# A minibinder against Cse2/CasB, side chain by side chain

The target, the type I-E CRISPR-associated protein Cse2/CasB from Pseudomonadota: MNTQSTNRRSAFVDYLFQRCQQDKGFAARMRRGDNPATEYQCWETLAAFGVNLEYANDRLPFALIAAAVARSDQTENGDLRIGQAIACAFKEGNQSEQAKARLRRLLACEDTEEVCRILRPLLRLIQSRITQPLDYAALLEDLCWFHKSSSQKKARWAQQFYHNPAEKNQGAA

The starting minibinder, 78 residues long: VTPDEVDEDDKQMLVRDARFNIEYVAPNPGLTEADVRRVAAESIAKGREILDSPAHLARFIRIVEEILAEALAAKRRQ

Folding the sequences together gives this model.
């Protein structure tokens, strides 16, 4: 029931999931977006979705998300938001000092280059620890407009982190 | 850096978004004219969120309306 699939960023994420499952060579090229030295290997795909490669606020988020999707075991975009995912990646959830430290480092970011750089290893950590499907399209939207409303994005991520992690764990107890 | 200079870069990204959404994704034969209008309206709503300059917002809305009109005309000719 996703009526927003006609958005440029959600269309990009949906295309990545479909194409990475069909073509191992494509997936390998997208994963190289994770390293500045090889980022150019995903640029053809970025340009096809209207990314201005000279504009870092557009380019860097798309490259980050392309690599993350290509590494993911997911088969389609999910619903888990980044703040929730950070909490879920640690046994103690939002009470974990390590989770809080990771959130604080993310909230300290001041621009698009920094937030993408900090997210790269954080997404790898999350992907290694949880199987709940992430909402990469929502994250991509946040990152593309991070420079404009970073305080609002950070508040939203913190809200996601502190809301409902204990309630999500109640079934396990 | 002034609000007008920051808003120009943001307006250009908003235009790229709107053009893609209307021209590349929205012409899907499974979508109606109402769907194309909804995509344009979503683009305008995003512009109201992002752009601080009323002049840049007005220009952005005008650009989206032009893109929409062209897309609807092309869809009707199919």
């Amino acid at each position: 029931m996703n009526t927003q699939s006609t958005n440029r960023r959600s269309a990009f994420v949906d295309y990545l999931f479909q194409r990475c499952q069909q073509d191992k060579g494509f997936a390998a090229r997208m994963r190289r977006g994770d390293n500045p030295a090889t980022e150019y290997q995903c640029w053809e795909t970025l340009a096809a979705f209207g990314v201005n490669l000279e504009y870092a606020n557009d380019r860097l988020p798309f490259a980050l998300i392309a690599a993350a999707v290509a590494r993911s075991d997911q088969t389609e975009n999910g619903d888990l938001r980044i703040g929730q995912a950070i909490a879920c990646a640690f046994k103690e959830g939002n009470q974990s000092e390590q989770a809080k430290a990771r959130l604080r480092r993310l909230l300290a970011c001041e621009d698009t280059e920094e937030v993408c750089r900090i997210l790269r290893p954080l997404l790898r950590l999350i992907q290694s620890r949880i199987t709940q499907p992430l909402d990469y399209a929502a994250l991509l939207e946040d990152l593309c407009w991070f420079h404009k409303s970073s305080s609002q994005k950070k508040a939203r991520w913190a809200q996601q982190f502190y809301h409902n992690p204990a309630e999500k764990n109640q079934g396990a107890a | 850096v002034t609000p007008d200079e920051v808003d120009e870069d943001d307006k250009q990204m908003l235009v790229r978004d709107a053009r893609f959404n209307i021209e590349y994704v929205a012409p899907n034969p499974g979508l109606t004219e109402a769907d194309v209008r909804r995509v344009a309206a979503e683009s305008i709503a995003k512009g109201r969120e992002i752009l601080d300059s009323p002049a840049h917002l007005a220009r952005f809305i005008r650009i989206v309306e032009e893109i929409l009109a062209e897309a609807l005309a092309a869809k009707r000719r199919q």

The site brought together three parts of the target: an N-terminal stretch with Thr6, Arg8 and Arg9, a middle segment from Phe49 to Asp58, and a helical patch bearing Glu141, Trp145, His147 and Lys148. The binder's first helix reached all three, while its second helix and the following loop met the helical patch.

All structures here were computed, and every effect on binding is a prediction model's judgment of the interface, with nothing measured. Each step made one or more substitutions in the parent, meaning the best design up to that point, and was compared with it.

## Helix 1 beside Thr6 and Arg8

The first step, V25A, left predicted affinity about the same. Binder Val25, at the C-terminal end of helix 1, had rested against target Thr6, and alanine did so too, suggesting that valine's extra methyl groups added little. The starting design remained the parent.

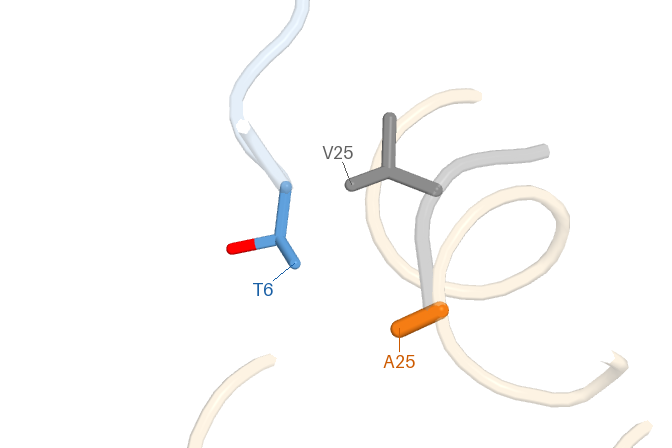
V25A beside target Thr6, with the old binder laid onto the new pose, the old side chain in gray, the new one in orange and the target residue in blue. Throughout, dashed lines are the polar contacts of just the one model drawn; some don't hold up in repeat predictions, and the text doesn't count them.

F20E was predicted to weaken binding severely and was dropped. The binder's Phe20 ring had lain against target Arg8 and Phe49, and with glutamate there the binder could no longer be placed with confidence. An acid beside an arginine might look attractive, but this spot probably needed a broad nonpolar face, which glutamate cannot supply.

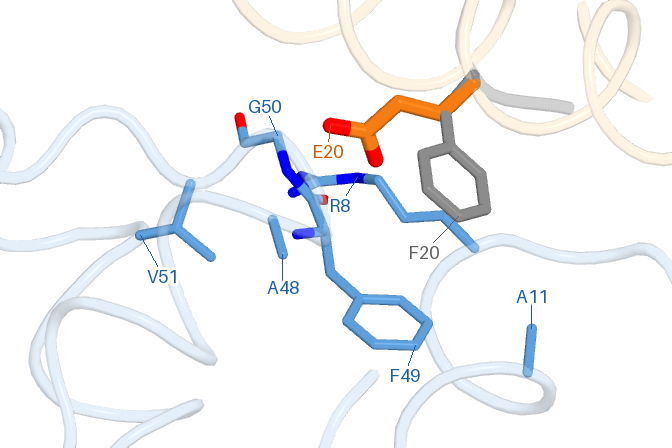
F20E laid onto the parent's pose, among target residues including Arg8, Ala11 and Phe49.

## Around Trp145

The pair L14F/K46R was strongly disfavored by the calculation. In the parent, Leu14 on helix 1 and Lys46 on helix 2 both leaned on target Trp145, and Lys46 formed a salt bridge with target Glu141. The variant had no reliable docking arrangement and was set aside. Both substitutions kept the general chemistry while adding bulk, so crowding around the tryptophan is plausible, though neither can be blamed individually.

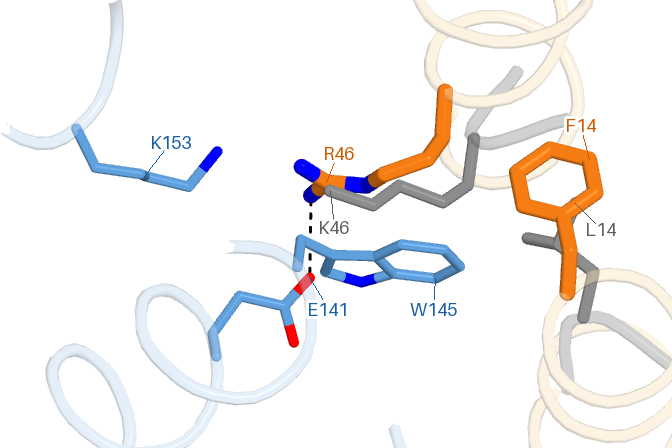
L14F/K46R with target Glu141, Trp145 and Lys153.

## The rim at Thr6

With Y24T, predicted affinity was much higher. Binder Tyr24, late in helix 1, had made no consistent contact with the target, and threonine only grazed target Thr6. Other contacts shifted: binder Asp10 now packed against target His147 and binder Arg16 against target Gly50, while binder Phe20 left target Phe49. Removing the bulky ring may have let the whole helix settle differently, since the threonine's own contact seems too slight to explain the gain. This variant became the parent.

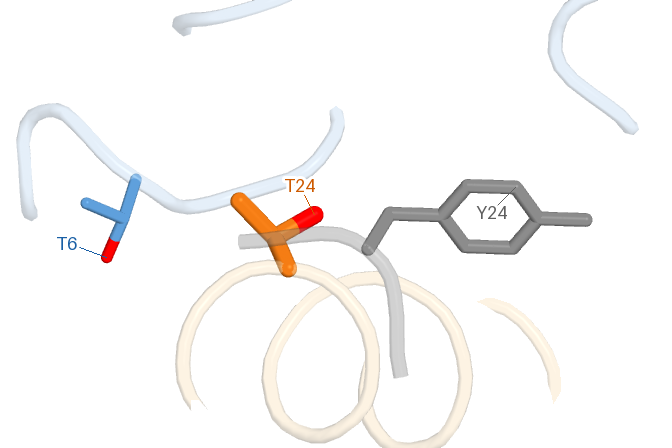
Y24T near target Thr6, with the old binder laid onto the new pose.

## The end of helix 2

E49V was predicted to impair binding greatly and was not kept. Binder Glu49 had only brushed target Ser149 and Gln152, and valine made no lasting contact. Its neighbor Ile50, however, lost a backbone hydrogen bond to target Lys148. Valine is β-branched and less comfortable in a helix than glutamate, so it may have disturbed how the end of helix 2 met the target.

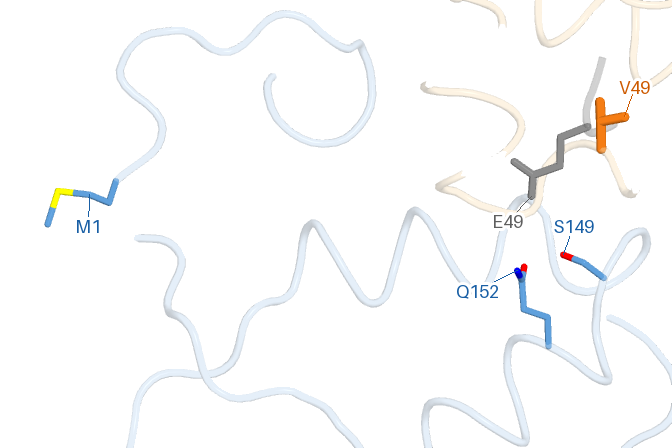
E49V with target Met1, Ser149 and Gln152.

## Helix 1 along Tyr55, Asp58 and His147

Next came D9H/V25A, which was favored by the calculation and became the parent. Binder His9 lay against target Tyr55, as Asp9 had, while Ala25 no longer held the valine's contact with target Thr6. V25A had been neutral alone, which points toward position 9, although that test preceded Y24T and does not settle the credit. A side chain without negative charge may simply be a better neighbor for the tyrosine ring.

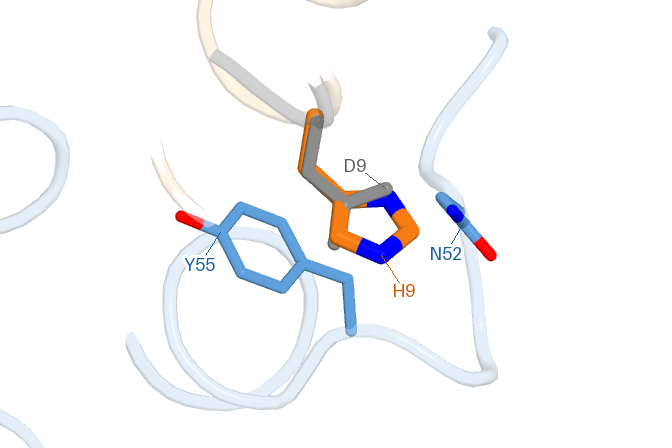
D9H beside target Asn52 and Tyr55.

D10A was predicted to be harmless but no improvement, so the parent stood. Binder Asp10 had looked important: it hydrogen-bonded to target Tyr55 and His147, packed against Trp145 and His147, and formed a salt bridge with Lys148. Alanine merely skimmed Trp145 and Lys148. Perhaps those polar interactions only just repaid the cost of stripping water from a carboxylate.

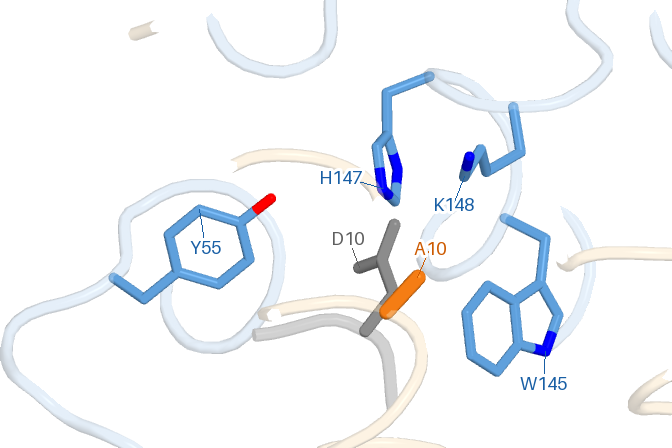
D10A among target Tyr55, Trp145, His147 and Lys148.

Predicted affinity was far lower with V6Y/D7W, which was discarded. At the start of helix 1, binder Val6 had lightly touched target Tyr55, His147 and Lys148, and Asp7 had formed a salt bridge with Lys148. The new tyrosine packed against His147, but the tryptophan found no stable partner. Binder Asp10 also lost its hydrogen bond to Tyr55 and its packing on His147, while binder Met13 picked up target Cys144. The missing charge pair, the added aromatic bulk or both could have been responsible.

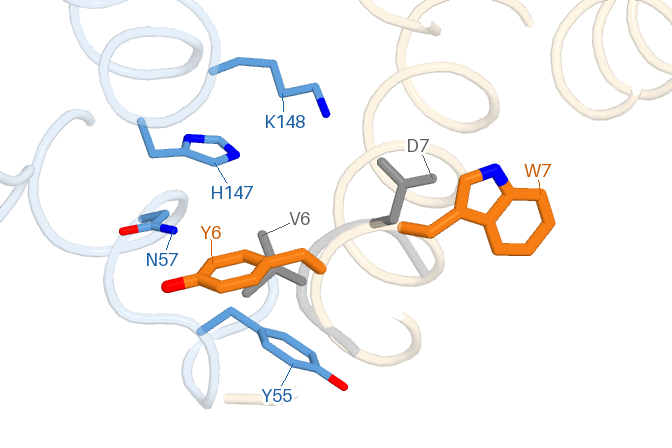
V6Y/D7W with target Tyr55, Asn57, His147 and Lys148.

The calculation was indifferent to H9F/R16Q/D35L, and the parent was retained. Binder Phe9 kept the contact with target Tyr55, and position 35 on helix 2 engaged the target in neither form. Binder Arg16 had made a salt bridge to target Asp58 and a hydrogen bond to the Gly50 backbone, but it also sat near the like charge of target Arg8. Glutamine only grazed Arg8 and Gly50, while binder Asp10 and Met13 gained packing against target Lys148 and Cys144, respectively. Lost attraction and relieved repulsion may have roughly canceled, though the other substitutions could have masked a cost.

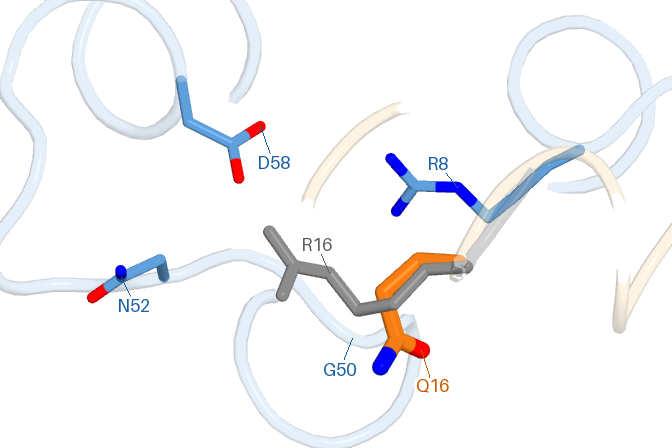
R16Q with target Arg8, Gly50, Asn52 and Asp58.

## The loop between helices 1 and 2

L31V made no appreciable difference to predicted binding and was not carried forward. Neither leucine nor valine at this binder loop position held a contact with the target, so exchanging one aliphatic side chain for another presumably left the interface alone.

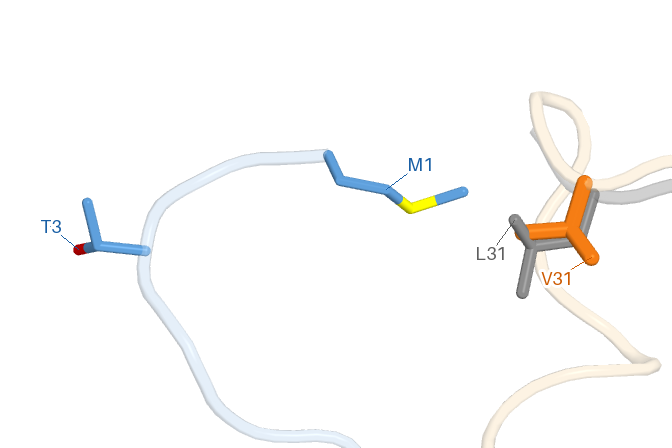
L31V with target Met1 and Thr3.

## Polar contacts from Arg8 to Lys148

D10M/D17A/L51K was predicted to be very harmful and was rejected. No trustworthy pose emerged, so only the parent's contacts offer clues. Binder Asp10 had already given up its network around target His147 without penalty, although methionine is much larger than alanine. Binder Leu51, in the loop after helix 2, had scarcely reached target Lys148, where a lysine might meet repulsion. Binder Asp17, in the middle of helix 1, had formed salt bridges with target Arg8 and Arg9. Its loss is a likely cause, but this step did not isolate it.

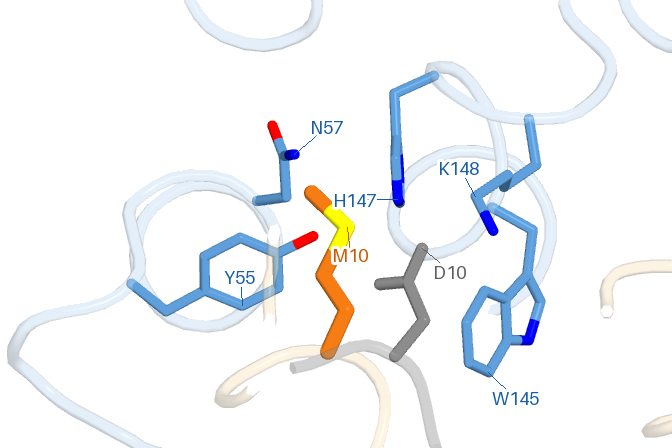
D10M laid onto the parent's pose, near target residues including Tyr55, Trp145, His147 and Lys148.

H9K/D10S/N21S was predicted to strengthen binding, and all three substitutions passed into the parent. Binder Lys9 still lay against target Tyr55, Ser10 kept only the hydrogen bond to target His147, and binder Met13 gained packing against Tyr55. Farther along helix 1, Asn21 had hydrogen-bonded to the backbone of target Arg8, whereas Ser21 bonded to the backbone of target Thr6 and packed against that residue. The small serines may have allowed a closer fit while still satisfying polar partners, but the gain belongs to the set.

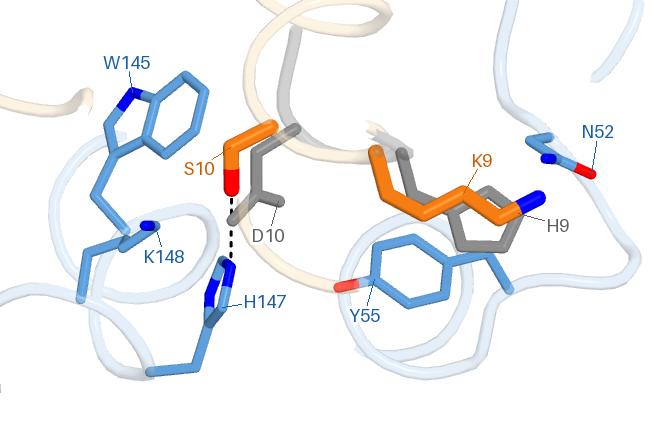
H9K/D10S with target Asn52, Tyr55, Trp145, His147 and Lys148.

The calculation heavily disfavored L14R/D17A/D52Y, and the parent stayed as it was. The variant could not be docked with any certainty. Each substitution removed something specific from the binder: the nonpolar Leu14 against target Trp145, the Asp17 charge facing target Arg8 and Arg9, and the salt bridge from loop residue Asp52 to target Lys148. Together they also made the binder more positive against a site rich in basic residues, which may have compounded the damage.

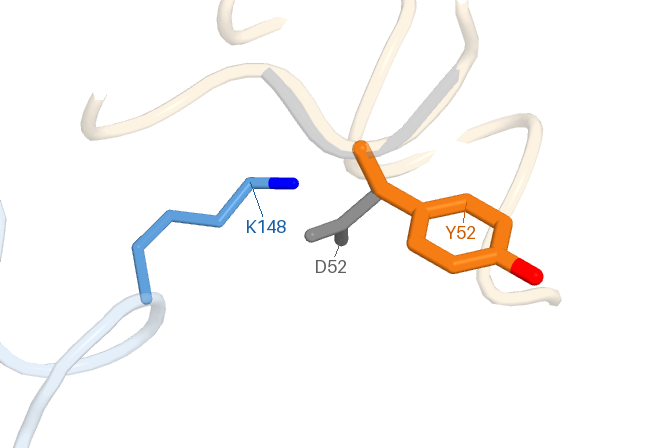
D52Y laid onto the parent's pose, beside target Lys148.

After S10D/N28D, predicted affinity was essentially level, and neither substitution was adopted. The restored binder Asp10 regained its hydrogen bond to target Tyr55, its salt bridge to Lys148 and its packing on the helical patch. Meanwhile binder Met13 lost Tyr55, and loop residue 28 lost its contact with target Asn2. Opposing effects are possible, but the result agreed with D10A in suggesting that aspartate's extra contacts brought little net benefit.

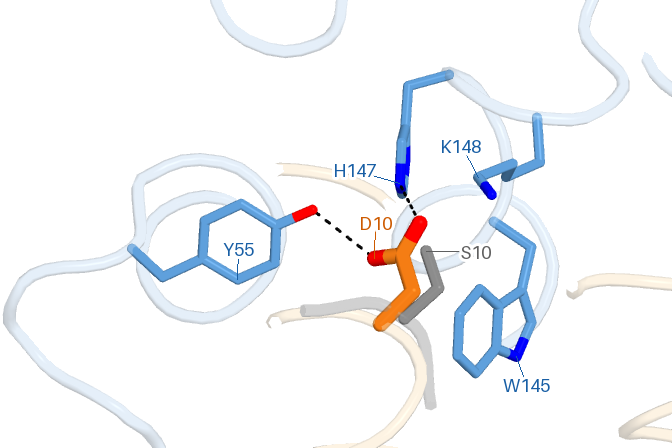
S10D among target Tyr55, Trp145, His147 and Lys148.

V6S/D17W was predicted to impair binding severely and was not retained. The model found no convincing placement for this binder. Its Val6 had made only glancing contacts with target Tyr55, His147 and Lys148, whereas Asp17 had paired with target Arg8 and Arg9. Replacing that compact acid with a large neutral ring seems the likelier cause, though a contribution from V6S cannot be excluded.

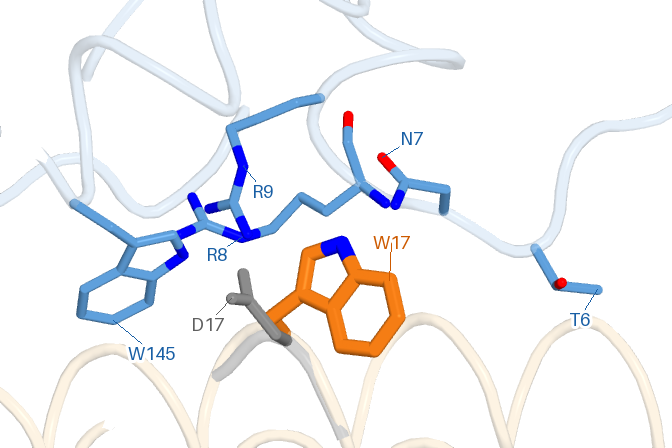
D17W laid onto the parent's pose, with target Thr6, Asn7, Arg8, Arg9 and Trp145.

## The interface as a whole

The best design of the series: VTPDEVDEKSKQMLVRDARFSIETAAPNPGLTEADVRRVAAESIAKGREILDSPAHLARFIRIVEEILAEALAAKRRQ

It differed from the start by D9K/D10S/N21S/Y24T/V25A, all in helix 1. Its predicted affinity was much higher, and its interface was modelled with confidence.

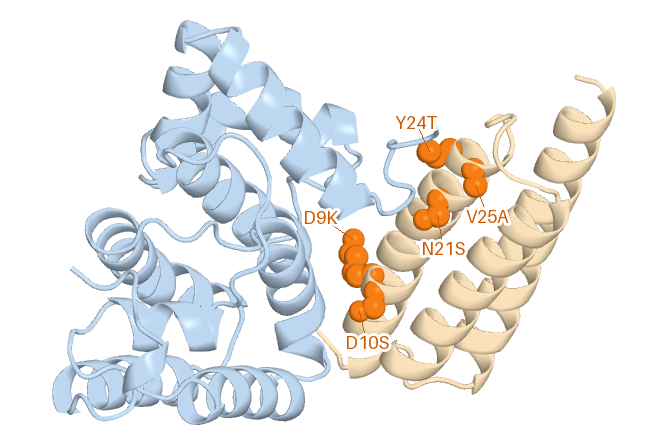
The final complex, with the target in pale blue, the binder in pale orange and the side chains that differ from the start as orange spheres.

The predictions favor a binder that meets this target's basic residues with acids and covers the neighboring surfaces with nonpolar side chains. Binder Phe20, which ended up against target Thr6, Asn7, Arg8 and Ala11, is best kept aromatic and uncharged. Binder Asp17 appears to be needed opposite Arg8 and Arg9, and Leu14 against Trp145: every variant that changed either fared far worse, though always with other substitutions present. Binder Met13, Lys46 and Ile50 completed the cover of Trp145, with Lys46 also pairing with target Glu141, while binder Asp7 and Asp52 paired with target Lys148. None of these was tested alone.

Around that core, the predictions favor small residues facing target Thr6, most clearly threonine in place of tyrosine at binder position 24. A non-acidic residue at position 9 appears to suit target Tyr55. Position 10 accepted aspartate, alanine or serine, and position 16 tolerated glutamine in combination. The calculations argue against an acid at position 20, valine at 49, paired aromatics at 6 and 7, added bulk on both residues 14 and 46, and giving up the negative charge at 17.